The target is a luciferase-like domain-containing protein from Cellulomonas.

Target sequence: MSYAIIGGQPASFAPLVDLYREAYAASTRPGRPAEPHVSVAGIGFVADDGRAARDLFYPYWHESMRRIASERGFAQPNRIAFEAQSARGGAFFVGHPEEVAERVVALHAVLGHDRQAFQMDLSGVPQRESMHAIELLGTRVAPLVREALGA

Starting binder sequence: HHDDFDDFDDELDDLDGNEAFNVSIARLFMLKSIFEEASDKKLLKKLLKMAKRAFKFYKKKGLNDPEAIEEFEDLIEKIEDAIEELN

Here is the predicted structure of the unmutated complex.
């Protein structure tokens, strides 16, 4: 099972993840893997400095959400909402490697998901910053998450 | 006093339209994945209840994408049919 969290409260998805695991445990569907697999995608961006990550990413996130909000007739996005979602318990993984890893581990404690993916190029962030974020994800974030989860 | 199932939708009442839409689309994919595995009547009834609540939330937020409405309605109908087939 794969899904994306692009806002709201991540903990609100726990009942559906729990029901999926219950259904999978009772399933007799032929050819299915022995264990269920739950993948979660989220908005993420990593830089060496947490404030710099949020300051760099915000204008690109804002433009993407402004466009969608205008097309659908919704309220316009703002910095306060972005910062709230980038804080502990929020849906955005935007910060330095240690704080991003901490948020992935915290979400895992709630959902028990098997894979975490990040959507870093949602807003057209410049290539150099995107490439560095990918490097930090692989060399810093992933090892910190594996260590915290005992992998 | 709260109904266990109502607590999550109450917490999401303050979502803006974009957030409510994205939550609902994520819920729709998750509900479909659960339906693929649910084969007993008790699980299918739990799934139906959650699917109807997710669709009620979608409509309560004023969301009106015709493809999403059709997907919610089709899923709910399929779950109802599956429950009926087990009678």
């Amino acid at each position: 099972m794969s899904y994306a969290i692009i806002g709201g409260q991540p903990a609100s998805f726990a009942p559906l993840v729990d029901l999926y695991r219950e259904a999978y445990a009772a399933s007799t569907r032929p050819g299915r893997p022995a264990e269920p697999h739950v993948s979660v995608a989220g908005i993420g961006f990593v830089a060496d400095d947490g404030r710099a990550a949020r300051d760099l990413f915000y204008p690109y996130w804002h433009e993407s959400m402004r466009r969608i909000a205008s097309e659908r007739g919704f309220a316009q996005p703002n910095r306060i909402a972005f910062e709230a979602q980038s804080a502990r318990g929020g849906a955005f993984f935007v910060g330095h490697p240690e704080e991003v890893a901490e948020r992935v581990v915290a979400l895992h404690a709630v959902l028990g998901h098997d894979r975490q993916a990040f959507q870093m190029d949602l807003s057209g962030v410049p290539q150099r910053e995107s490439m560095h974020a990918i490097e930090l994800l692989g060399t810093r974030v992933a090892p910190l998450v594996r260590e915290a989860l005992g992998a | 006093h709260h109904d266990d199932f109502d607590d999550f939708d109450d917490e999401l009442d303050d979502l803006d339209g974009n957030e409510a839409f994205n939550v609902s689309i994520a819920r729709l994919f998750m509900l479909k994945s659960i339906f693929e595995e649910a084969s007993d009547k008790k699980l299918l009834k739990k799934l139906l209840k959650m699917a109807k609540r997710a669709f009620k939330f979608y409509k309560k937020k004023g969301l009106n994408d015709p493809e999403a409405i059709e997907e919610f309605e089709d899923l709910i109908e399929k779950i109802e049919d599956a429950i009926e087939e087990l009678n």

Nothing here is measured at the bench: all structures and effects on binding are computed predictions.

## Variant 1

What does E19R/R27Q/D40L do to the starting binder? It is predicted to be severely deleterious. Binder E19 originally hydrogen-bonds to target Q85, and binder R27 rests against target L16. The variant cannot be placed reliably, so its contacts offer no explanation.

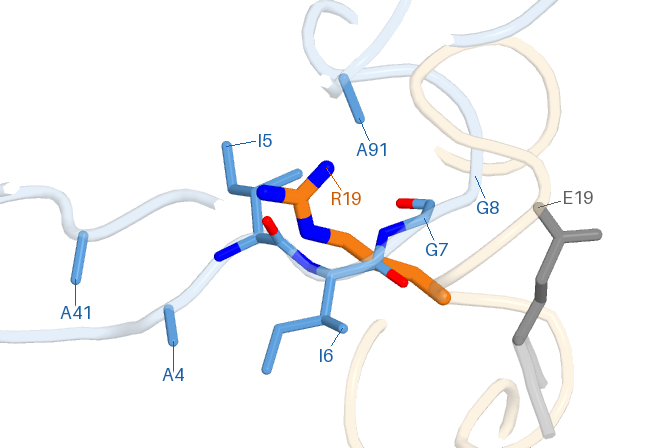
E19R overlaid on the earlier pose, with the old side chain gray, the new one orange, and target residues including I6, G7 and G8 blue. In every panel, a dashed line is a polar contact in that particular model; only those that persist from model to model count as bonds in the text.

## Variant 2

How does F8E/G17Q/L43V compare with the start? It scores above it and becomes the current lead. Binder Q17 lies against target F74, which glycine only grazed, while binder V43 still meets target E22 and A23. Binder position 8 loses target S12. Covering the aromatic ring may help, though no mutation is isolated.

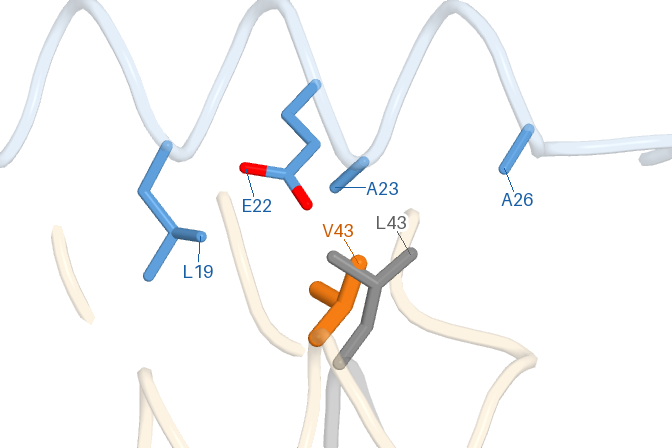
L43V beside target L19, E22, A23 and A26.

## Variant 3

What follows from adding L12R/R27A/F29I/S33A? The set is predicted to be beneficial and is carried forward as the current lead. Binder A33 touches target Y20 as well as M1, while the other mutated positions lose contact. Binder N18 gains a hydrogen bond to the target's A75 backbone, and binder N22 one to target R72. Smaller side chains may let the helix settle better.

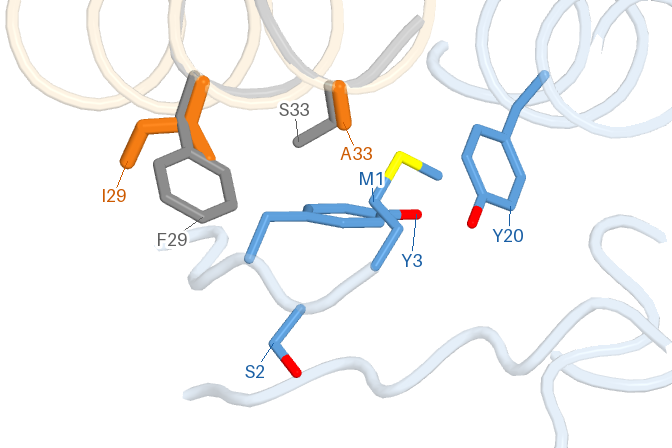
S33A and F29I near target M1, S2, Y3 and Y20.

## Variant 4

How does A26M/M30V/I34S fare? It scores below the current lead. Binder M26 reaches further, but binder V30 loses target F13 and V17, and binder S34 loses target L16 and L19. The shorter side chains probably leave this hydrophobic patch poorly covered.

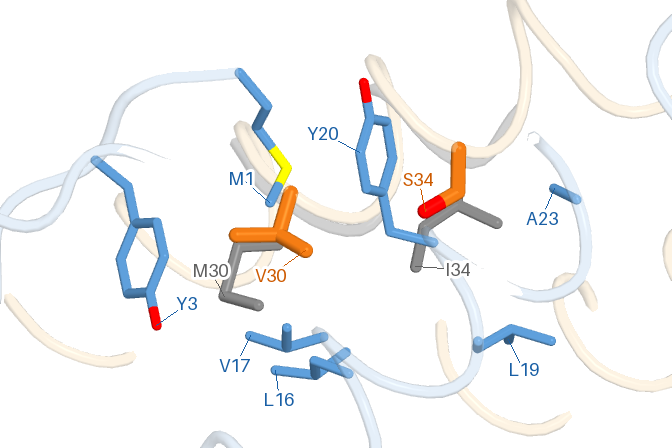
M30V and I34S facing target L16, V17, L19 and Y20.

## Variant 5

What is the effect of E19R/L31I/E37G/D40T? It is predicted to be damaging. Glycine at binder position 37 forfeits a hydrogen bond to target S27 and a salt bridge to target R29. Binder R19 lacks the glutamate's bond to the target's G8 backbone. Either loss could matter.

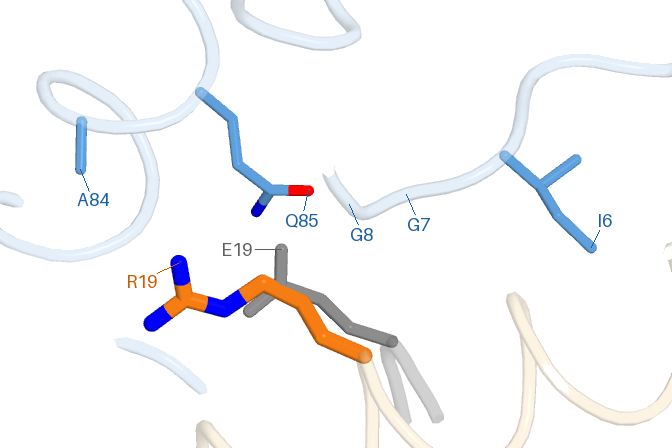
E19R near target G7, G8 and Q85.

## Variant 6

Where does E19M/N22G/M50D land? It is predicted to be neutral, and the current lead stays. Binder M19 still meets target G7 and Q85, but binder G22 drops hydrogen bonds to target I6 and R72, and binder D50 retains only target L16. A new bond from binder D4 to target S12 may partly compensate.

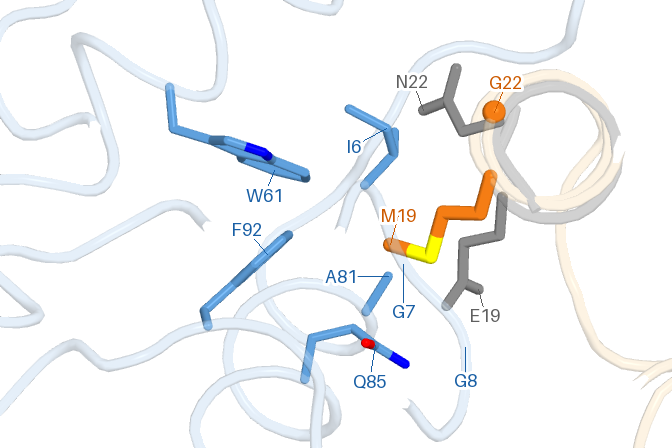
E19M and N22G with target I6, G7, G8 and Q85.

## Variant 7

What happens with E8I/E11L/E37S? The variant scores far below the current lead. Binder I8 picks up target L16, but binder S37 keeps only target A23, losing Y24, S27 and R29. Serine is short and uncharged, so it probably cannot replace glutamate there.

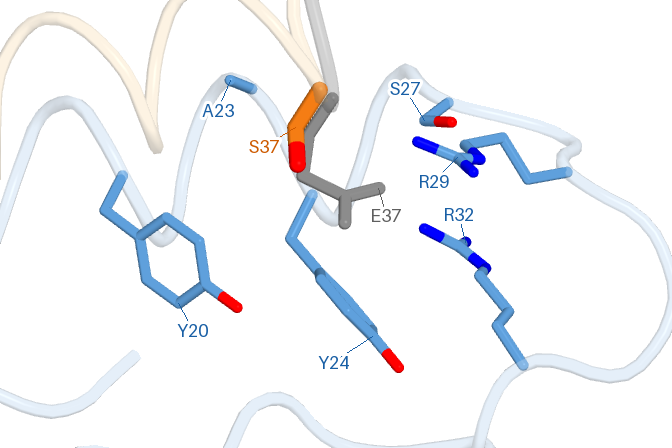
E37S opposite target A23, Y24, S27 and R29.

## Variant 8

How does Q17V/N22W/E37V turn out? It is predicted to be deleterious. Binder W22 trades hydrogen bonds for contact with target I68. Binder V37 nestles against target Y20, A23 and Y24 but cannot form the salt bridge, suggesting that nonpolar contact does not repay the polar losses.

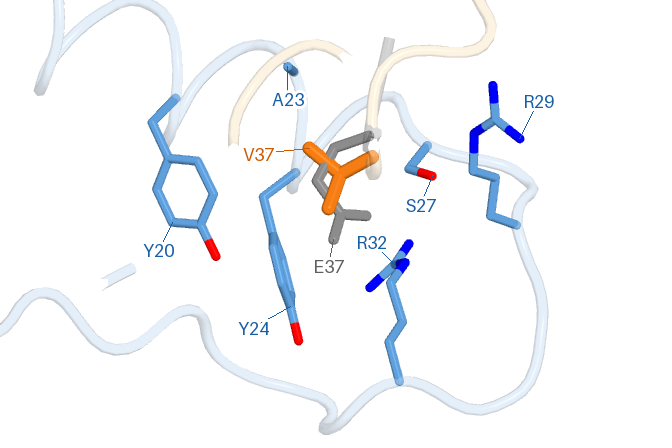
E37V among target Y20, A23, Y24, S27 and R29.

## Variant 9

What comes of E8Q/N22G/A27L/A33D? It is predicted to be tolerated, without displacing the current lead. Binder G22 again gives up hydrogen bonds, and binder D33 keeps target M1 but loses Y20. Binder L27 leans on target F13 and L16, possibly offsetting these losses.

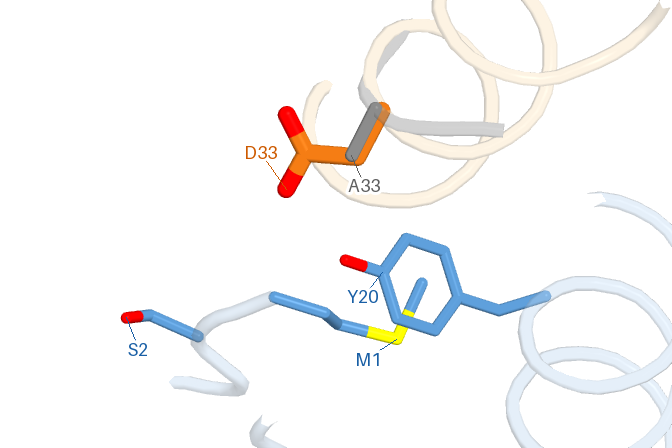
A33D beside target M1, S2 and Y20.

## Variant 10

How does the binder respond to E19R/L31F/E36Y/K42E? The result scores below the current lead. Binder F31 keeps target L16 and binder Y36 meets target R29, but binder R19 only brushes target G7, G8 and Q85. Arginine may fit this site poorly, although it never appears alone.

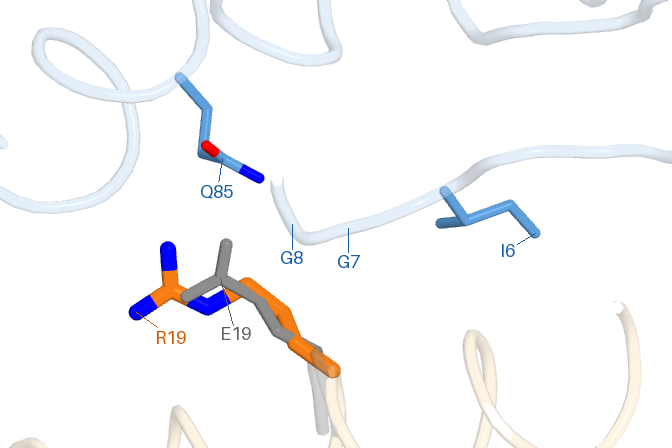
E19R with target I6, G7, G8 and Q85.

## Variant 11

What does L31Y/A33Q/V43L/L63V bring? The combination is predicted to be damaging. Binder Q33 exchanges target Y20 for a hydrogen bond to the target's S2 backbone, while the other mutated positions keep their partners. Contacts with target G7, G8 and M65 slip elsewhere, but no clear cause emerges.

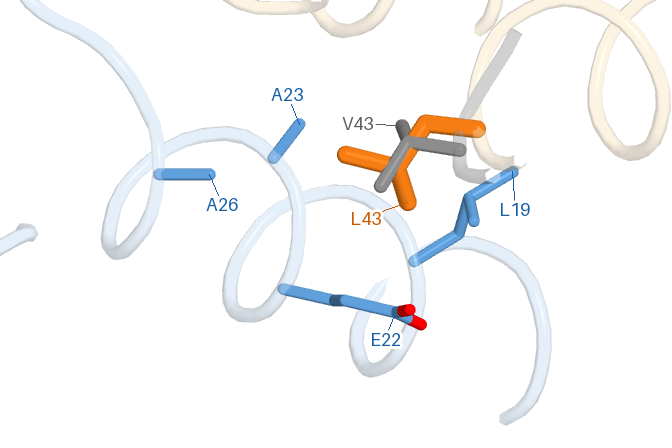
V43L near target L19, E22, A23 and A26.

## Variant 12

Where does Q17D/A27P/A33K/L47F stand? It scores far below the current lead. The contacts explain little, though binder K33 loses target Y20. Proline at binder position 27 removes a backbone hydrogen-bond donor from the middle of the main binding helix and may destabilize it.

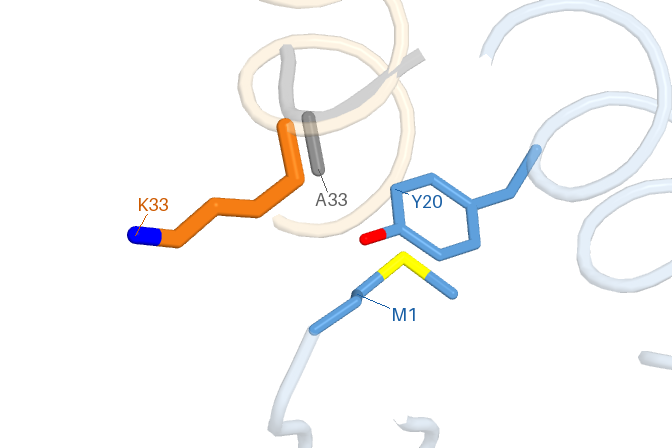
A33K next to target M1 and Y20.

## Variant 13

What results from M30H/I34K/E37F? It is predicted to be highly deleterious, and no reliable binding arrangement emerges. In the current lead, binder M30 and I34 cover a patch including target F13, L16 and L19. Burying polar or charged groups there is probably costly, and binder F37 also removes the partner of target R29.

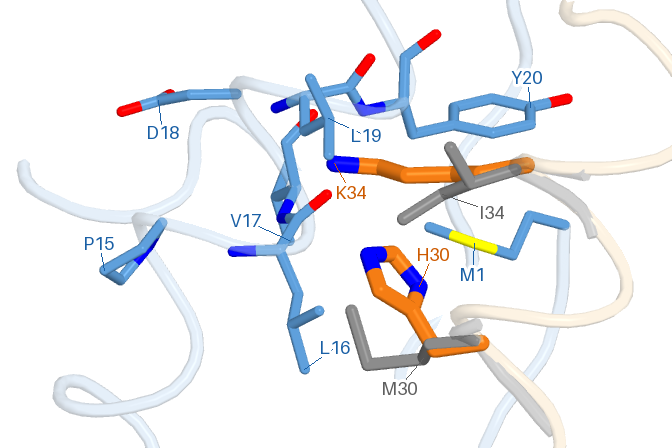
M30H and I34K overlaid on the earlier pose near target L16, V17, L19 and Y20.

## Variant 14

How does Q17P/N18P/L86A perform? It scores below the current lead. Both binder prolines touch target F74, but binder P18 loses target M65 and the hydrogen bond to the target's A75 backbone. Binder position 86 stays off the interface, so the missing amide or a stiffer helix start may be responsible.

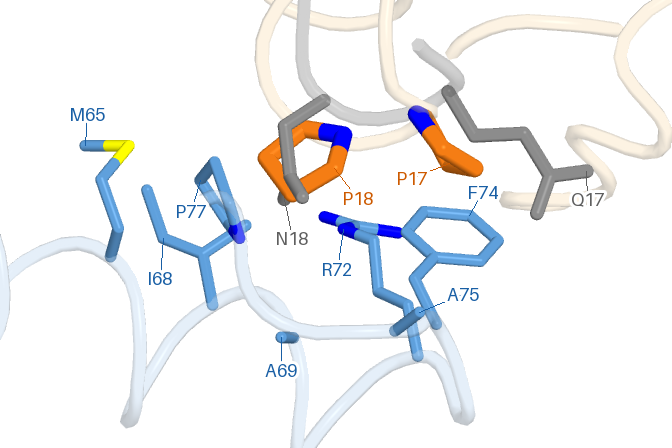
N18P and Q17P beside target M65, A69, F74 and A75.

## Variant 15

What does L15Y/I34E/E36T/L47R do? It is predicted to be severely damaging, and the binder shifts position. Binder E34 leaves target L16, L19 and Y20 for S27 and T28, while binder R47 leaves target L19 to pair with target E22. The new charges appear to favor polar partners over the hydrophobic patch.

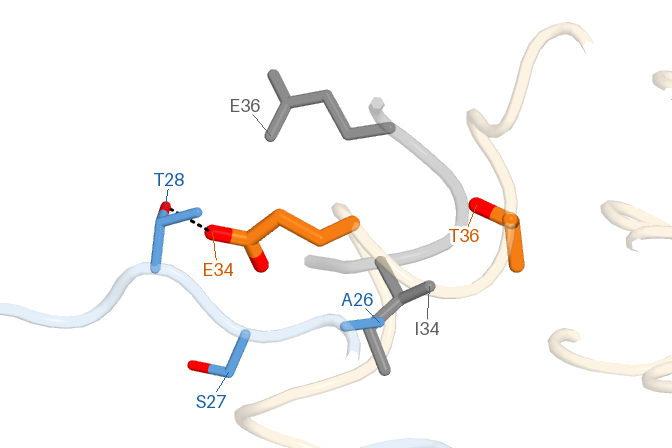
I34E and E36T near target A26, S27 and T28, with the old binder overlaid on the new pose.

## Variant 16

How does Q17R/L31Y/I34W compare? It scores far below the current lead, with no dependable placement on the target. Binder L31 and I34 previously shared target L16. Two bulky aromatics may crowd that spot, though there are no new contacts to confirm this.

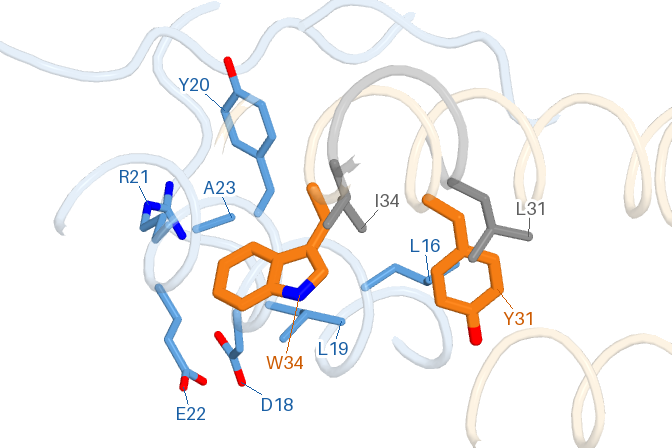
I34W and L31Y overlaid on the earlier pose by target L16, L19 and Y20.

## Variant 17

What is the outcome of E8Q/E19D/A33D/K46R? It is predicted to be neutral and is not carried forward. Binder D19 hydrogen-bonds to target Q85 instead of the G8 backbone, binder D33 keeps target M1 and Y20, and binder R46 preserves the salt bridge to target E22. Conserving charge at binder positions 19 and 46 plausibly limits disruption.

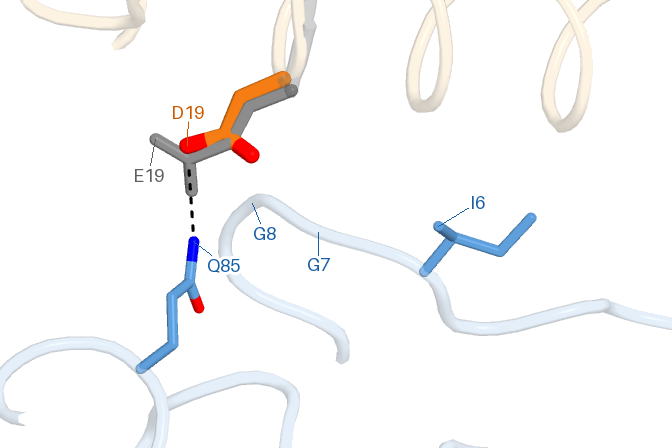
E19D facing target I6, G7, G8 and Q85.

## Variant 18

How does F21Q/E37W/S39W fare? It is predicted to be deleterious. Binder Q21 still meets target R72, and binder W37 spreads onto target Y20 and R32 but loses the polar bonds to target S27 and R29. Broader contact seems a poor substitute for complementary charge.

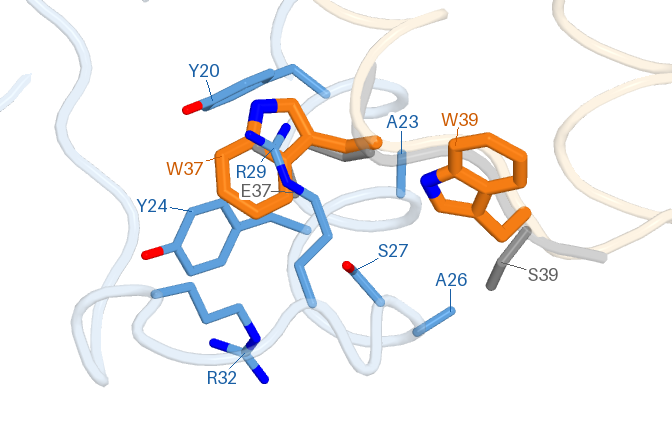
E37W and S39W among target Y20, Y24, S27, R29 and R32.

## What the predictions favor

The best design overall is variant 3, which carries F8E/G17Q/L43V together with L12R/R27A/F29I/S33A.

Final sequence: HHDDFDDEDDERDDLDQNEAFNVSIAALIMLKAIFEEASDKKVLKKLLKMAKRAFKFYKKKGLNDPEAIEEFEDLIEKIEDAIEELN

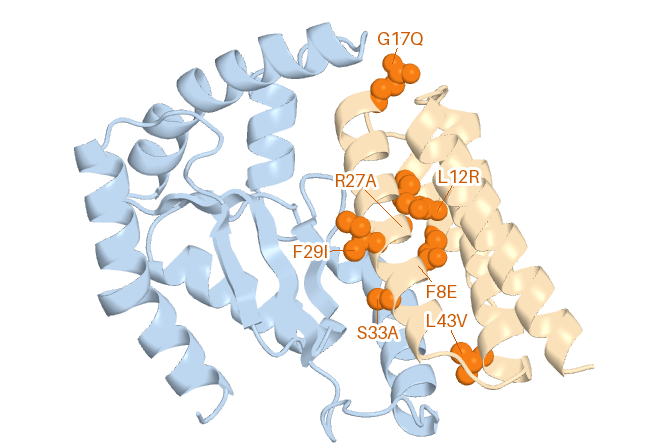
The final complex, with the target pale blue, the binder pale orange, and side chains that differ from the start as orange spheres.

The predictions favor an unbroken binder helix that lays medium-sized nonpolar side chains, M30 and I34 supported by L31, across target F13, L16, V17, L19 and Y20. At one end, binder E37 supplies a carboxylate for target S27 and R29, and every variant replacing it scores lower. At the other, binder Q17 and N18 cover target F74, with the asparagine bonding to the target's A75 backbone. On the neighboring helix, nonpolar binder L47 meets target L19, and a positive charge at binder position 46 pairs with target E22.

There is room for methionine or aspartate at binder position 19, glycine at 22 and aspartate at 33. Because mutations come in groups, each preference remains an inference. The predictions disfavor shrinking binder positions 30 and 34 or making them polar, tryptophan at 34, aromatics at 31, arginine at 19, and proline in the main binding helix.